The target was an OsmC family peroxiredoxin from Chloroflexota.

Target sequence: MRLTVQHVDGMRFLATAGEHTVVVDAAPEDGGGGTAMNAPQMFAAATGACVLEFVVNSCRLREIPFERVSVELEYEELERPRRVGALEATISIEPEPPDDVKRRLIGVARHATLVNTLRRPPEMNIRFAEE

Starting minibinder sequence: GKALYLDIQDLIIDAVELLAEQGGGFEQKAIDTFAEIRALAKKMGDKAAAKEVFALLKKAKKTLEEQATPSYVEETSDFLYEVYAVVMQALKNQ

Structure prediction before any mutation:
């Protein structure tokens, strides 16, 4: 699978995967314009969307009714090195399911693709393109 | 159909939680749960998936019993995450 991230101007970047694009901009404190989500925010958003994908799929499989499903993400940046050190995901479902159903859905969310990825980080290979 | 796979999924979640908490007697409780997963996996229509589940559970039990490395609990849990993936793919293929 392939996508491209390309510098546009200032500290703004355009991420492209096939026909889909997203703008990323650094926070003002990092020299950006704050005109779009920054990289840590995109990271949290992707994790939340992945969690909700698994929760919604499980609700459908288990025939749990829902009108609205959402997740609130809070993240903490740490130092030495600067990093996202904690992610907290708070799931809400309307109408609210019983507590035992909520516990199962949390168990399902623990197996979401990006949650698996954070549990076992991918290998990183960084290089320059060759001519 | 899908009720069997959801029952197996629930047992896998329970086993992973036992390994994460490491409460008193967790190793034997986890092994007992692996046996329950195996028993239900025998009923799966996808025989290739069931066979893979049996192999992964055997590795999980061996890892937990032998405790060969300081990471044996994490290694055991990794096999259960694989079991989860096999079972959920088999459900998707039904």
């Amino acid at each position: 699978m392939r996508l491209t991230v390309q510098h546009v101007d200032g500290m703004r970047f355009l991420a492209t995967a096939g026909e889909h694009t997203v703008v990323v901009d650094a926070a003002p404190e990092d020299g950006g314009g704050g005109t779009a989500m920054n990289a840590p925010q995109m990271f949290a958003a992707a994790t939340g969307a992945c969690v909700l994908e698994f929760v919604v799929n499980s609700c459908r499989l288990r025939e749990i009714p829902f009108e609205r499903v959402s997740v609130e993400l809070e993240y903490e940046e740490l130092e030495r090195p600067r990093r996202v050190g904690a992610l907290e995901a708070t799931i809400s479902i309307e109408p609210e399911p019983p507590d035992d159903v909520k516990r199962r859905l949390i168990g399902v969310a623990r197996h979401a693709t990006l949650v698996n990825t954070l549990r076992r980080p991918p290998e990183m290979n960084i290089r320059f393109a060759e001519e | 159909g899908k009720a069997l796979y959801l029952d197996i999924q629930d047992l896998i979640i329970d086993a992973v939680e036992l390994l994460a908490e490491q409460g008193g007697g967790f190793e034997q409780k986890a092994i007992d749960t692996f046996a329950e997963i195996r028993a239900l996996a025998k009923k799966m229509g996808d025989k290739a998936a069931a066979k893979e589940v049996f192999a992964l559970l055997k590795k999980a039990k061996k890892t937990l019993e032998e405790q060969a490395t300081p990471s044996y609990v994490e290694e055991t849990s990794d096999f259960l995450y694989e079991v989860y993936a096999v079972v959920m793919q088999a459900l998707k293929n039904q």

All structures here were computed rather than measured, so every effect on binding should be read as a prediction.

The first round made two mutations in helix 1 of the binder, Ile13→Asp and Glu17→Asp. Ile13 had rested against the target's Gly107 and Val108, while Glu17 had only grazed the target's Arg103. This form of the binder was predicted to grip the target far less tightly than the starting design. It had no reliable placement on the target, so its contacts could not be read. One plausible cost was putting a charge against a nonpolar patch, where it would shed water without gaining a partner. The starting design remained the parent sequence, the best so far and the basis for the next mutations.

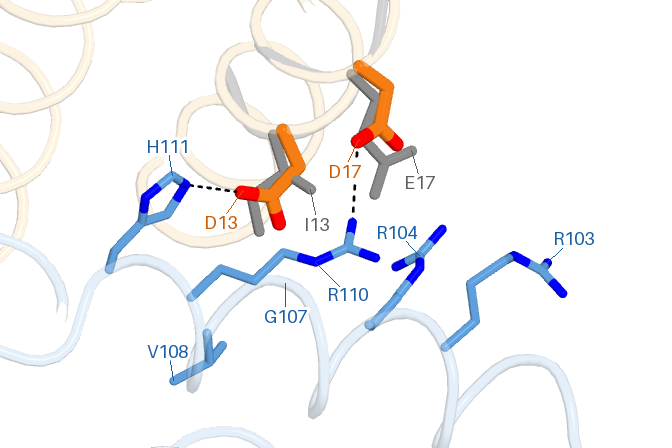
Ile13→Asp and Glu17→Asp near target Arg103, Gly107 and Val108, with old side chains in gray, new ones in orange and target residues in blue. The close-ups each come from a single predicted structure, whose polar contacts are dashed; the description keeps to bonds found in a majority of the models.

Round two paired Ile13→Phe with Glu17→Asp, again changing the residues beside the target's Gly107, Val108 and Arg103. Following these mutations, the binder was predicted to bind more weakly than the parent sequence. Phe13 lay against target Val108 and His111, and Asp17 formed a salt bridge with target Arg110 and a hydrogen bond with His111. Elsewhere, contacts were rearranged, and the binder lost the links from Gln9 to target Arg62 and from Asp78 to target Arg119. The larger ring may have shifted the binder, although the two mutations could not be judged separately.

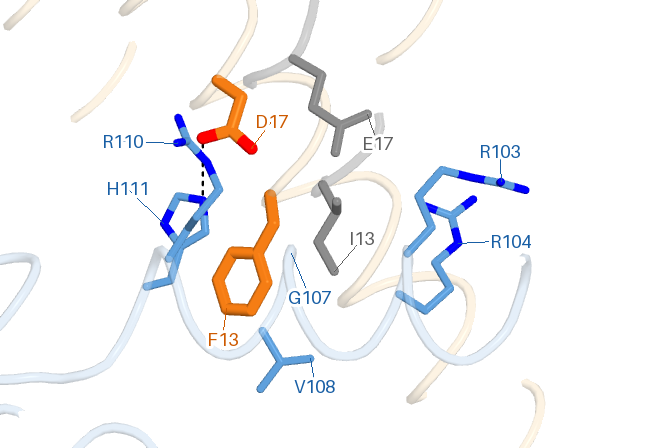
Ile13→Phe and Glu17→Asp, with target Val108, Arg110 and His111 among the residues shown.

Round three tested Leu6→Asp, at a helix 1 position that had leaned on the target's Leu61. The variant's predicted affinity, compared with that of the parent sequence, was far lower. No dependable bound arrangement emerged. Two leucines can shield each other from water, and a short, charged aspartate was probably a poor substitute in that pairing.

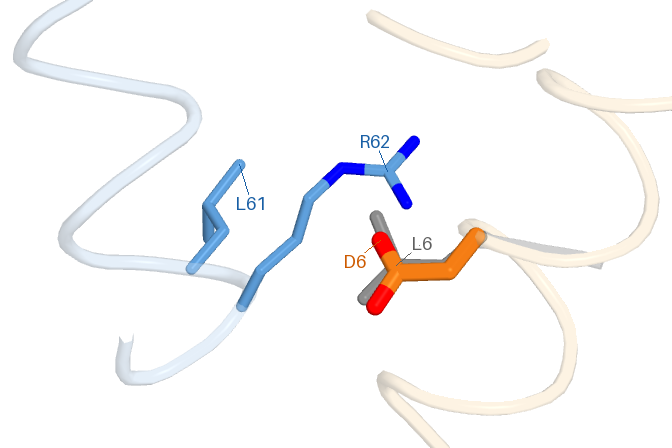
Leu6→Asp beside target Leu61 and Arg62, with the variant overlaid on the parent's pose.

Round four moved to the binder's helix 4 with Ser77→Gln and Asp78→Ser. Ser77 had brushed the target's Arg119, and Asp78 had formed salt bridges with target Arg119 and Arg120. The variant's modelled engagement with the target remained about steady, and the parent sequence was kept. Gln77 found no lasting partner, and Ser78 only just reached Arg120. However, binder Glu82 now paired with Arg120, binder Tyr81 hydrogen-bonded to Arg119, and binder Met88 met target Phe54. These gains may have offset the loss of the Asp78 bridges and of the bond from binder Gln9 to target Arg62.

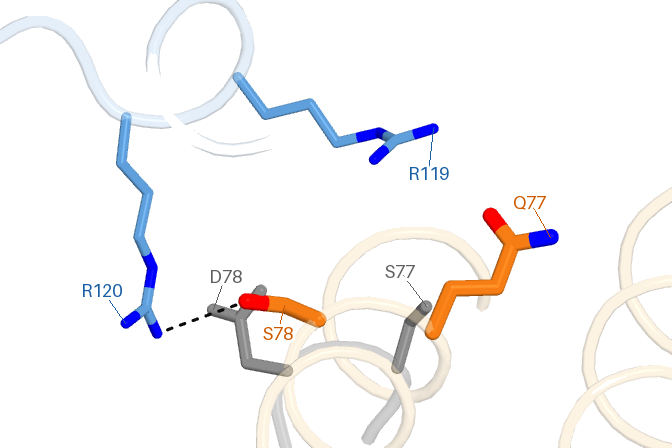
Ser77→Gln and Asp78→Ser near target Arg119 and Arg120.

Round five combined Glu17→Leu, at the fringe of the target's Arg103, with Tyr84→Lys, which replaced a helix 4 ring lying against the target's His111. Predicted binding was sharply down against the parent sequence. The variant could not be placed with confidence. Trading an aromatic ring for a positive charge near an arginine-rich surface was a plausible cause, though Leu17 may have contributed.

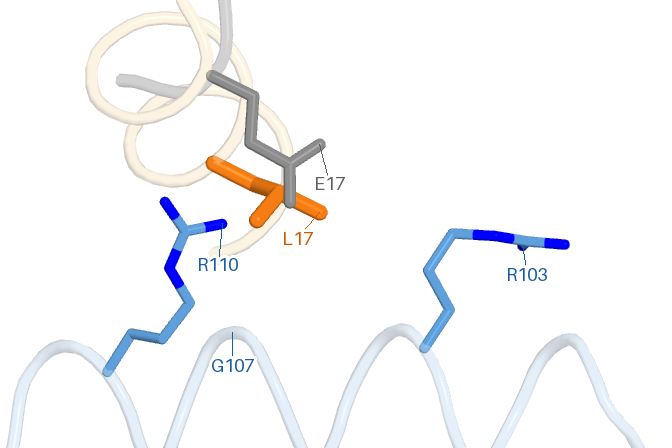
Glu17→Leu with target Arg103, Gly107 and Arg110.

Round six introduced Gln9→Tyr and Asp10→Glu in helix 1. Gln9 had hydrogen-bonded to the target's Arg62, and Asp10 had formed salt bridges with target Arg62 and Arg104 while resting against the latter. This form was expected to grip the target much less tightly than the parent sequence. There was no trustworthy complex to inspect. Both side chains had grown, so crowding around the arginines was one possibility.

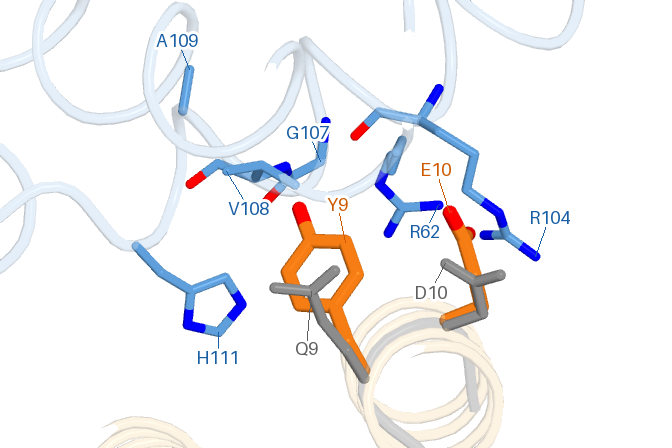
Gln9→Tyr and Asp10→Glu near target Arg62 and Arg104, with the variant overlaid on the parent's pose.

Round seven joined Leu6→Glu to Ile13→Phe, replacing the side chains that had covered the target's Leu61, Gly107 and Val108. Following these mutations, the binder was predicted to bind far more weakly than the parent sequence. Its position on the target was uncertain. The result fitted the idea that an acid suited position 6 poorly, but Phe13 had also appeared in an earlier setback and could have shared the blame.

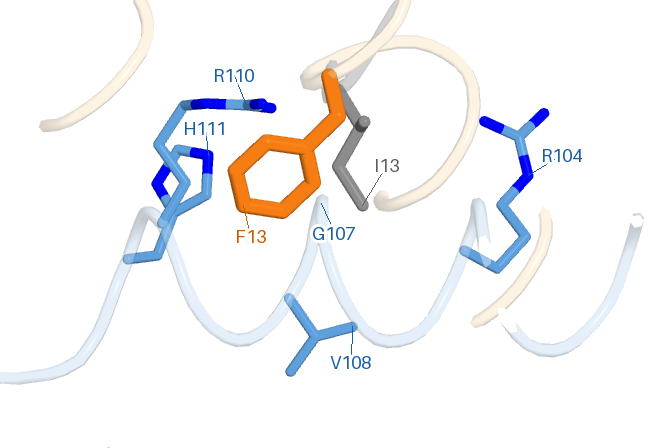
Ile13→Phe near target Gly107, Val108 and His111, with the variant overlaid on the parent's pose.

Round eight made Ala3→Lys and Val16→Glu in helix 1. Ala3 had made no consistent contact, and Val16 had lightly touched the target's His111. The variant's computed affinity, compared with that of the parent sequence, was higher, and it became the new parent sequence. Glu16 hydrogen-bonded to His111, whereas Lys3 had no regular partner. A carboxylate can accept a hydrogen bond from histidine and complements a positive surface, making Glu16 the likelier contributor, although neither mutation was tested alone.

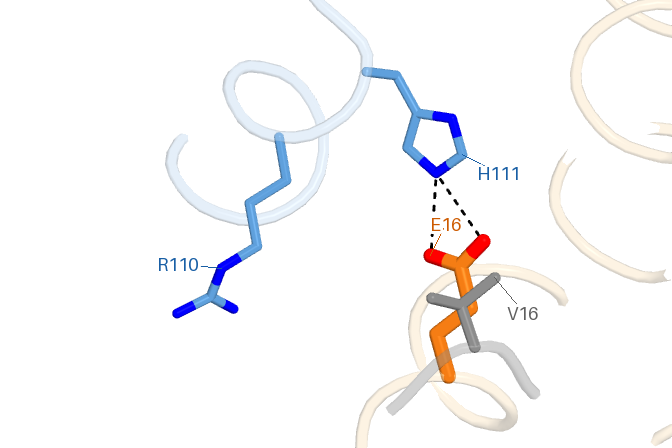
Val16→Glu beside target Arg110 and His111.

Round nine tried Asp10→Ser, removing the charge that had bridged the target's Arg62 and Arg104. The variant's engagement with the target was predicted to stay roughly level, and the mutation was not carried forward. Ser10 hydrogen-bonded to both arginines and still lay against Arg104, while the backbone of binder Leu6 gained a hydrogen bond to Arg62. A small polar group could apparently stand in for the charge here.

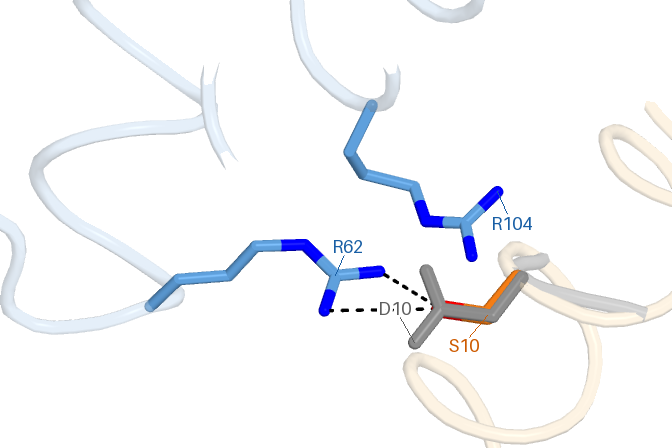
Asp10→Ser with target Arg62 and Arg104.

Round ten tested Glu17→Trp. In the current parent sequence, Glu17 had lain along the target's Arg103 and formed a salt bridge with it. Predicted binding was up against that parent, and Trp17 was carried forward. The tryptophan hydrogen-bonded to the backbone of Arg103 and spread across target Arg103, Ile106 and Arg110, although binder Lys2 lost a salt bridge to target Glu63. Arginine offers a hydrocarbon stem and a flat face as well as a charge, and covering such surfaces probably outweighed the lost ion pairs.

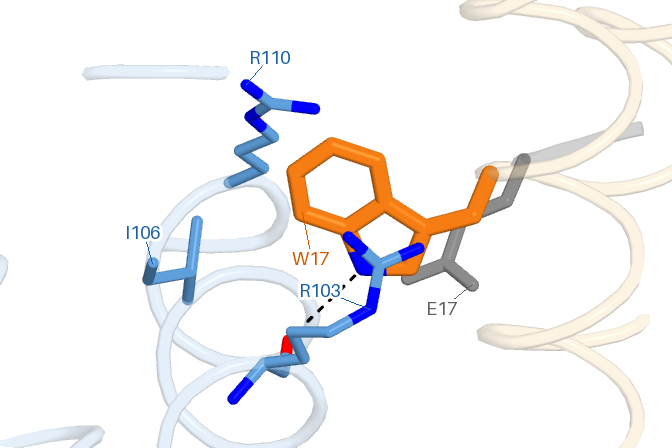
Glu17→Trp among target Arg103, Ile106 and Arg110.

Round eleven combined Trp17→Phe with Asp78→Leu. Trp17 had held the contacts just described, and Asp78 had paired with the target's Arg119. This form was modelled as gripping the target less tightly than the parent sequence. Phe17 still touched target Arg103 and Arg110 but lost Ile106 and, lacking a ring NH, the backbone hydrogen bond. Leu78 rested on Arg119 without a salt bridge. Since losing Asp78 had been tolerated in round four, the smaller ring was the more likely cause, though leucine could have carried its own cost.

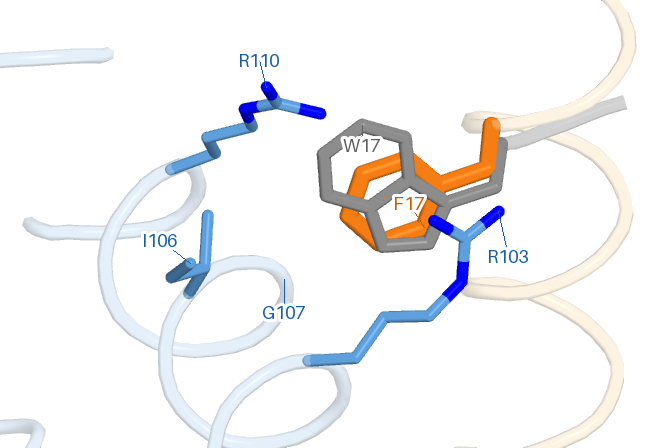
Trp17→Phe with target Arg103, Ile106, Gly107 and Arg110.

Round twelve made Tyr81→Trp and Leu91→Phe in helix 4. Tyr81 had sat against the target's His111 and Arg119, while Leu91 had no persistent contact. Following these mutations, the binder was predicted to bind more strongly, and both entered the parent sequence. Trp81 kept the tyrosine's partners, extended to target Asn116 and Arg120, and hydrogen-bonded to Asn116. Phe91 only skimmed target Leu61, against which binder Leu6 no longer packed. The broader reach of the indole suggested that Trp81 mattered more, but the pair was not separated.

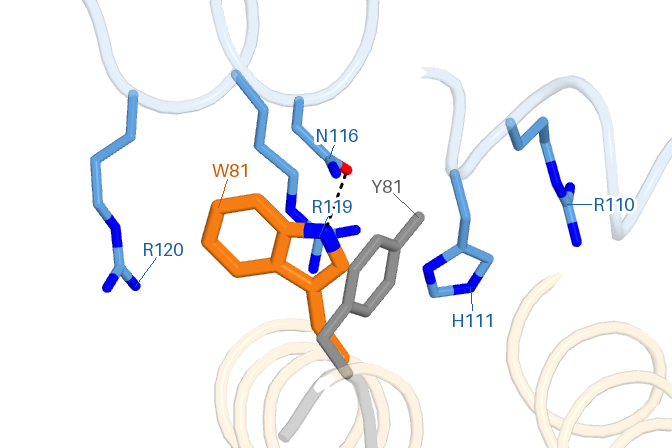
Tyr81→Trp near target His111, Asn116, Arg119 and Arg120.

Round thirteen applied Trp17→Glu and Trp81→Tyr. In the parent sequence, Trp17 had covered the target's Arg103 and Ile106, and Trp81 had reached target His111, Asn116, Arg119 and Arg120. The variant's expected affinity, compared with that of the parent, was much lower. Glu17 regained its salt bridge to Arg103, binder Glu21 lost its own bridge to that residue, and Tyr81 touched only His111 and Arg119. Because Phe91 was still present, the result supported the joint value of the two tryptophans, presumably through their wider packing and their hydrogen bonds.

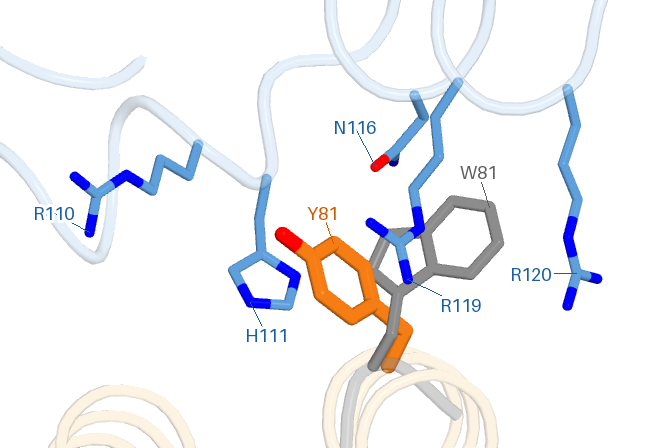
Trp81→Tyr near target His111, Asn116, Arg119 and Arg120.

Round fourteen tested Glu16→Arg, where the glutamate had both touched and hydrogen-bonded to the target's His111. The variant's predicted engagement with the target faded relative to the parent sequence. Arg16 kept a hydrogen bond to His111 but no longer packed against it. That loss, together with a positive charge near target Arg110, could explain why the hydrogen bond was not enough.

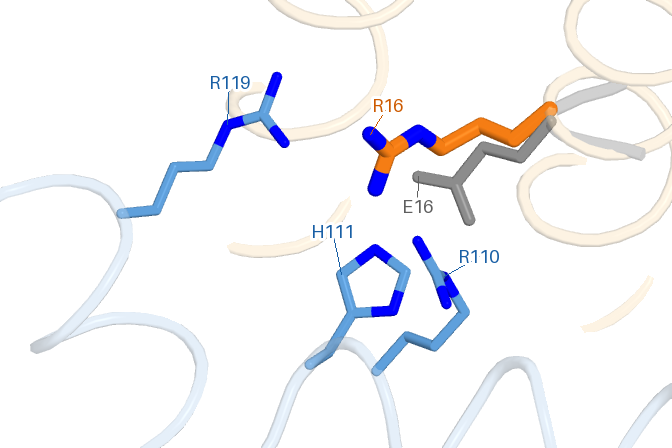
Glu16→Arg with target Arg110, His111 and Arg119.

Round fifteen made Tyr84→Arg, replacing the ring that had rested on the target's His111. Computed binding was far down against the parent sequence. Arg84 still lay against His111, so the contacts alone did not explain the drop. As with lysine in round five, the position had lost an aromatic ring and gained a positive charge, which the target's arginines may have repelled.

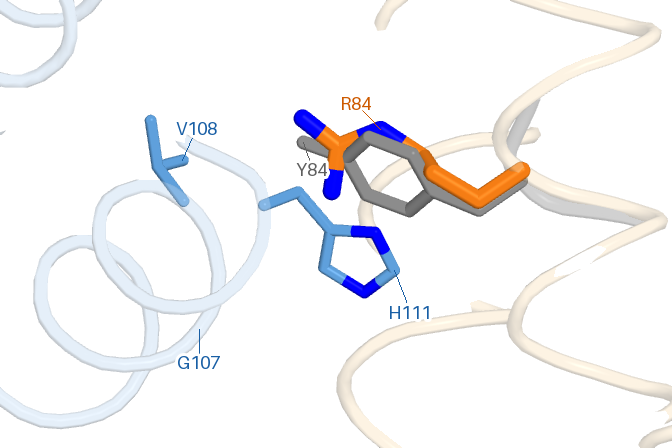
Tyr84→Arg beside target Gly107, Val108 and His111.

Round sixteen combined Glu16→Lys and Tyr84→Arg, changing two binder residues that had both contacted the target's His111. This form was predicted to grip the target far less tightly than the parent sequence, which was retained. No convincing bound structure was found. Arg84 alone had already brought a large setback, so the share due to Lys16 was unknown, though more positive charge probably suited this surface poorly.

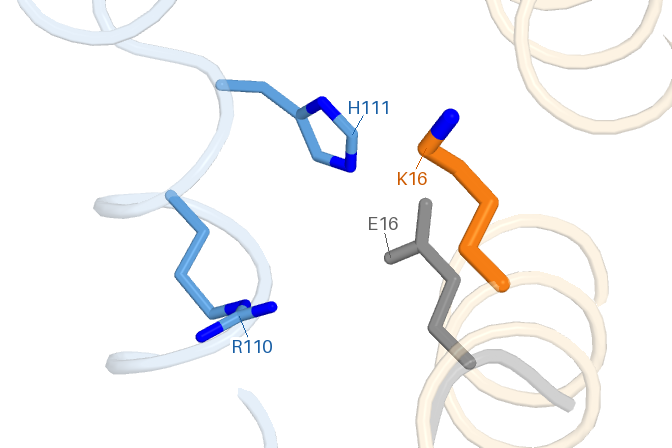
Glu16→Lys beside target Arg110 and His111.

The best design overall was the one from round twelve, carrying Ala3→Lys, Val16→Glu, Glu17→Trp, Tyr81→Trp and Leu91→Phe. It was predicted to bind far better than the starting design, and its interface was modelled with confidence.

Final binder sequence: GKKLYLDIQDLIIDAEWLLAEQGGGFEQKAIDTFAEIRALAKKMGDKAAAKEVFALLKKAKKTLEEQATPSYVEETSDFLWEVYAVVMQAFKNQ

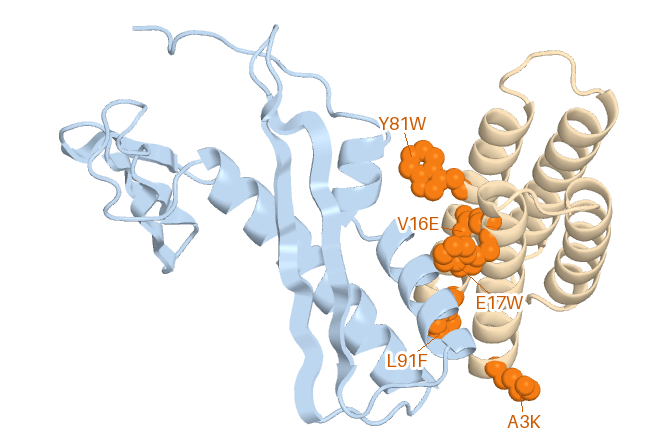
The whole final complex, with the target in pale blue, the binder in pale orange and the side chains that differ from the start as orange spheres.

Against this arginine-rich site, the predictions favored broad aromatic side chains supported by acidic and polar ones on binder helices 1 and 4. Tryptophan was preferred at binder position 17, against target Arg103 and Ile106, and probably at position 81, against target His111, Asn116, Arg119 and Arg120. In both places it combined packing with a hydrogen bond. Target His111 was best served by glutamate at binder position 16 and tyrosine at 84. The best design also kept two aliphatic residues, Ile13 over target Gly107 and Val108, and Leu6, which ended up against target Arg62.

Around these, binder Gln9, Asp10, Asp14, Glu21 and Asp78 supplied partners for the target's arginines. Serine was tolerated at positions 10 and 78, where other polar contacts appeared to compensate. The predictions argued against acids at binder positions 6 and 13, positive charges at 16 and 84, and larger side chains at 9, 10 and 13, although the warnings for those last three positions came only from paired mutations.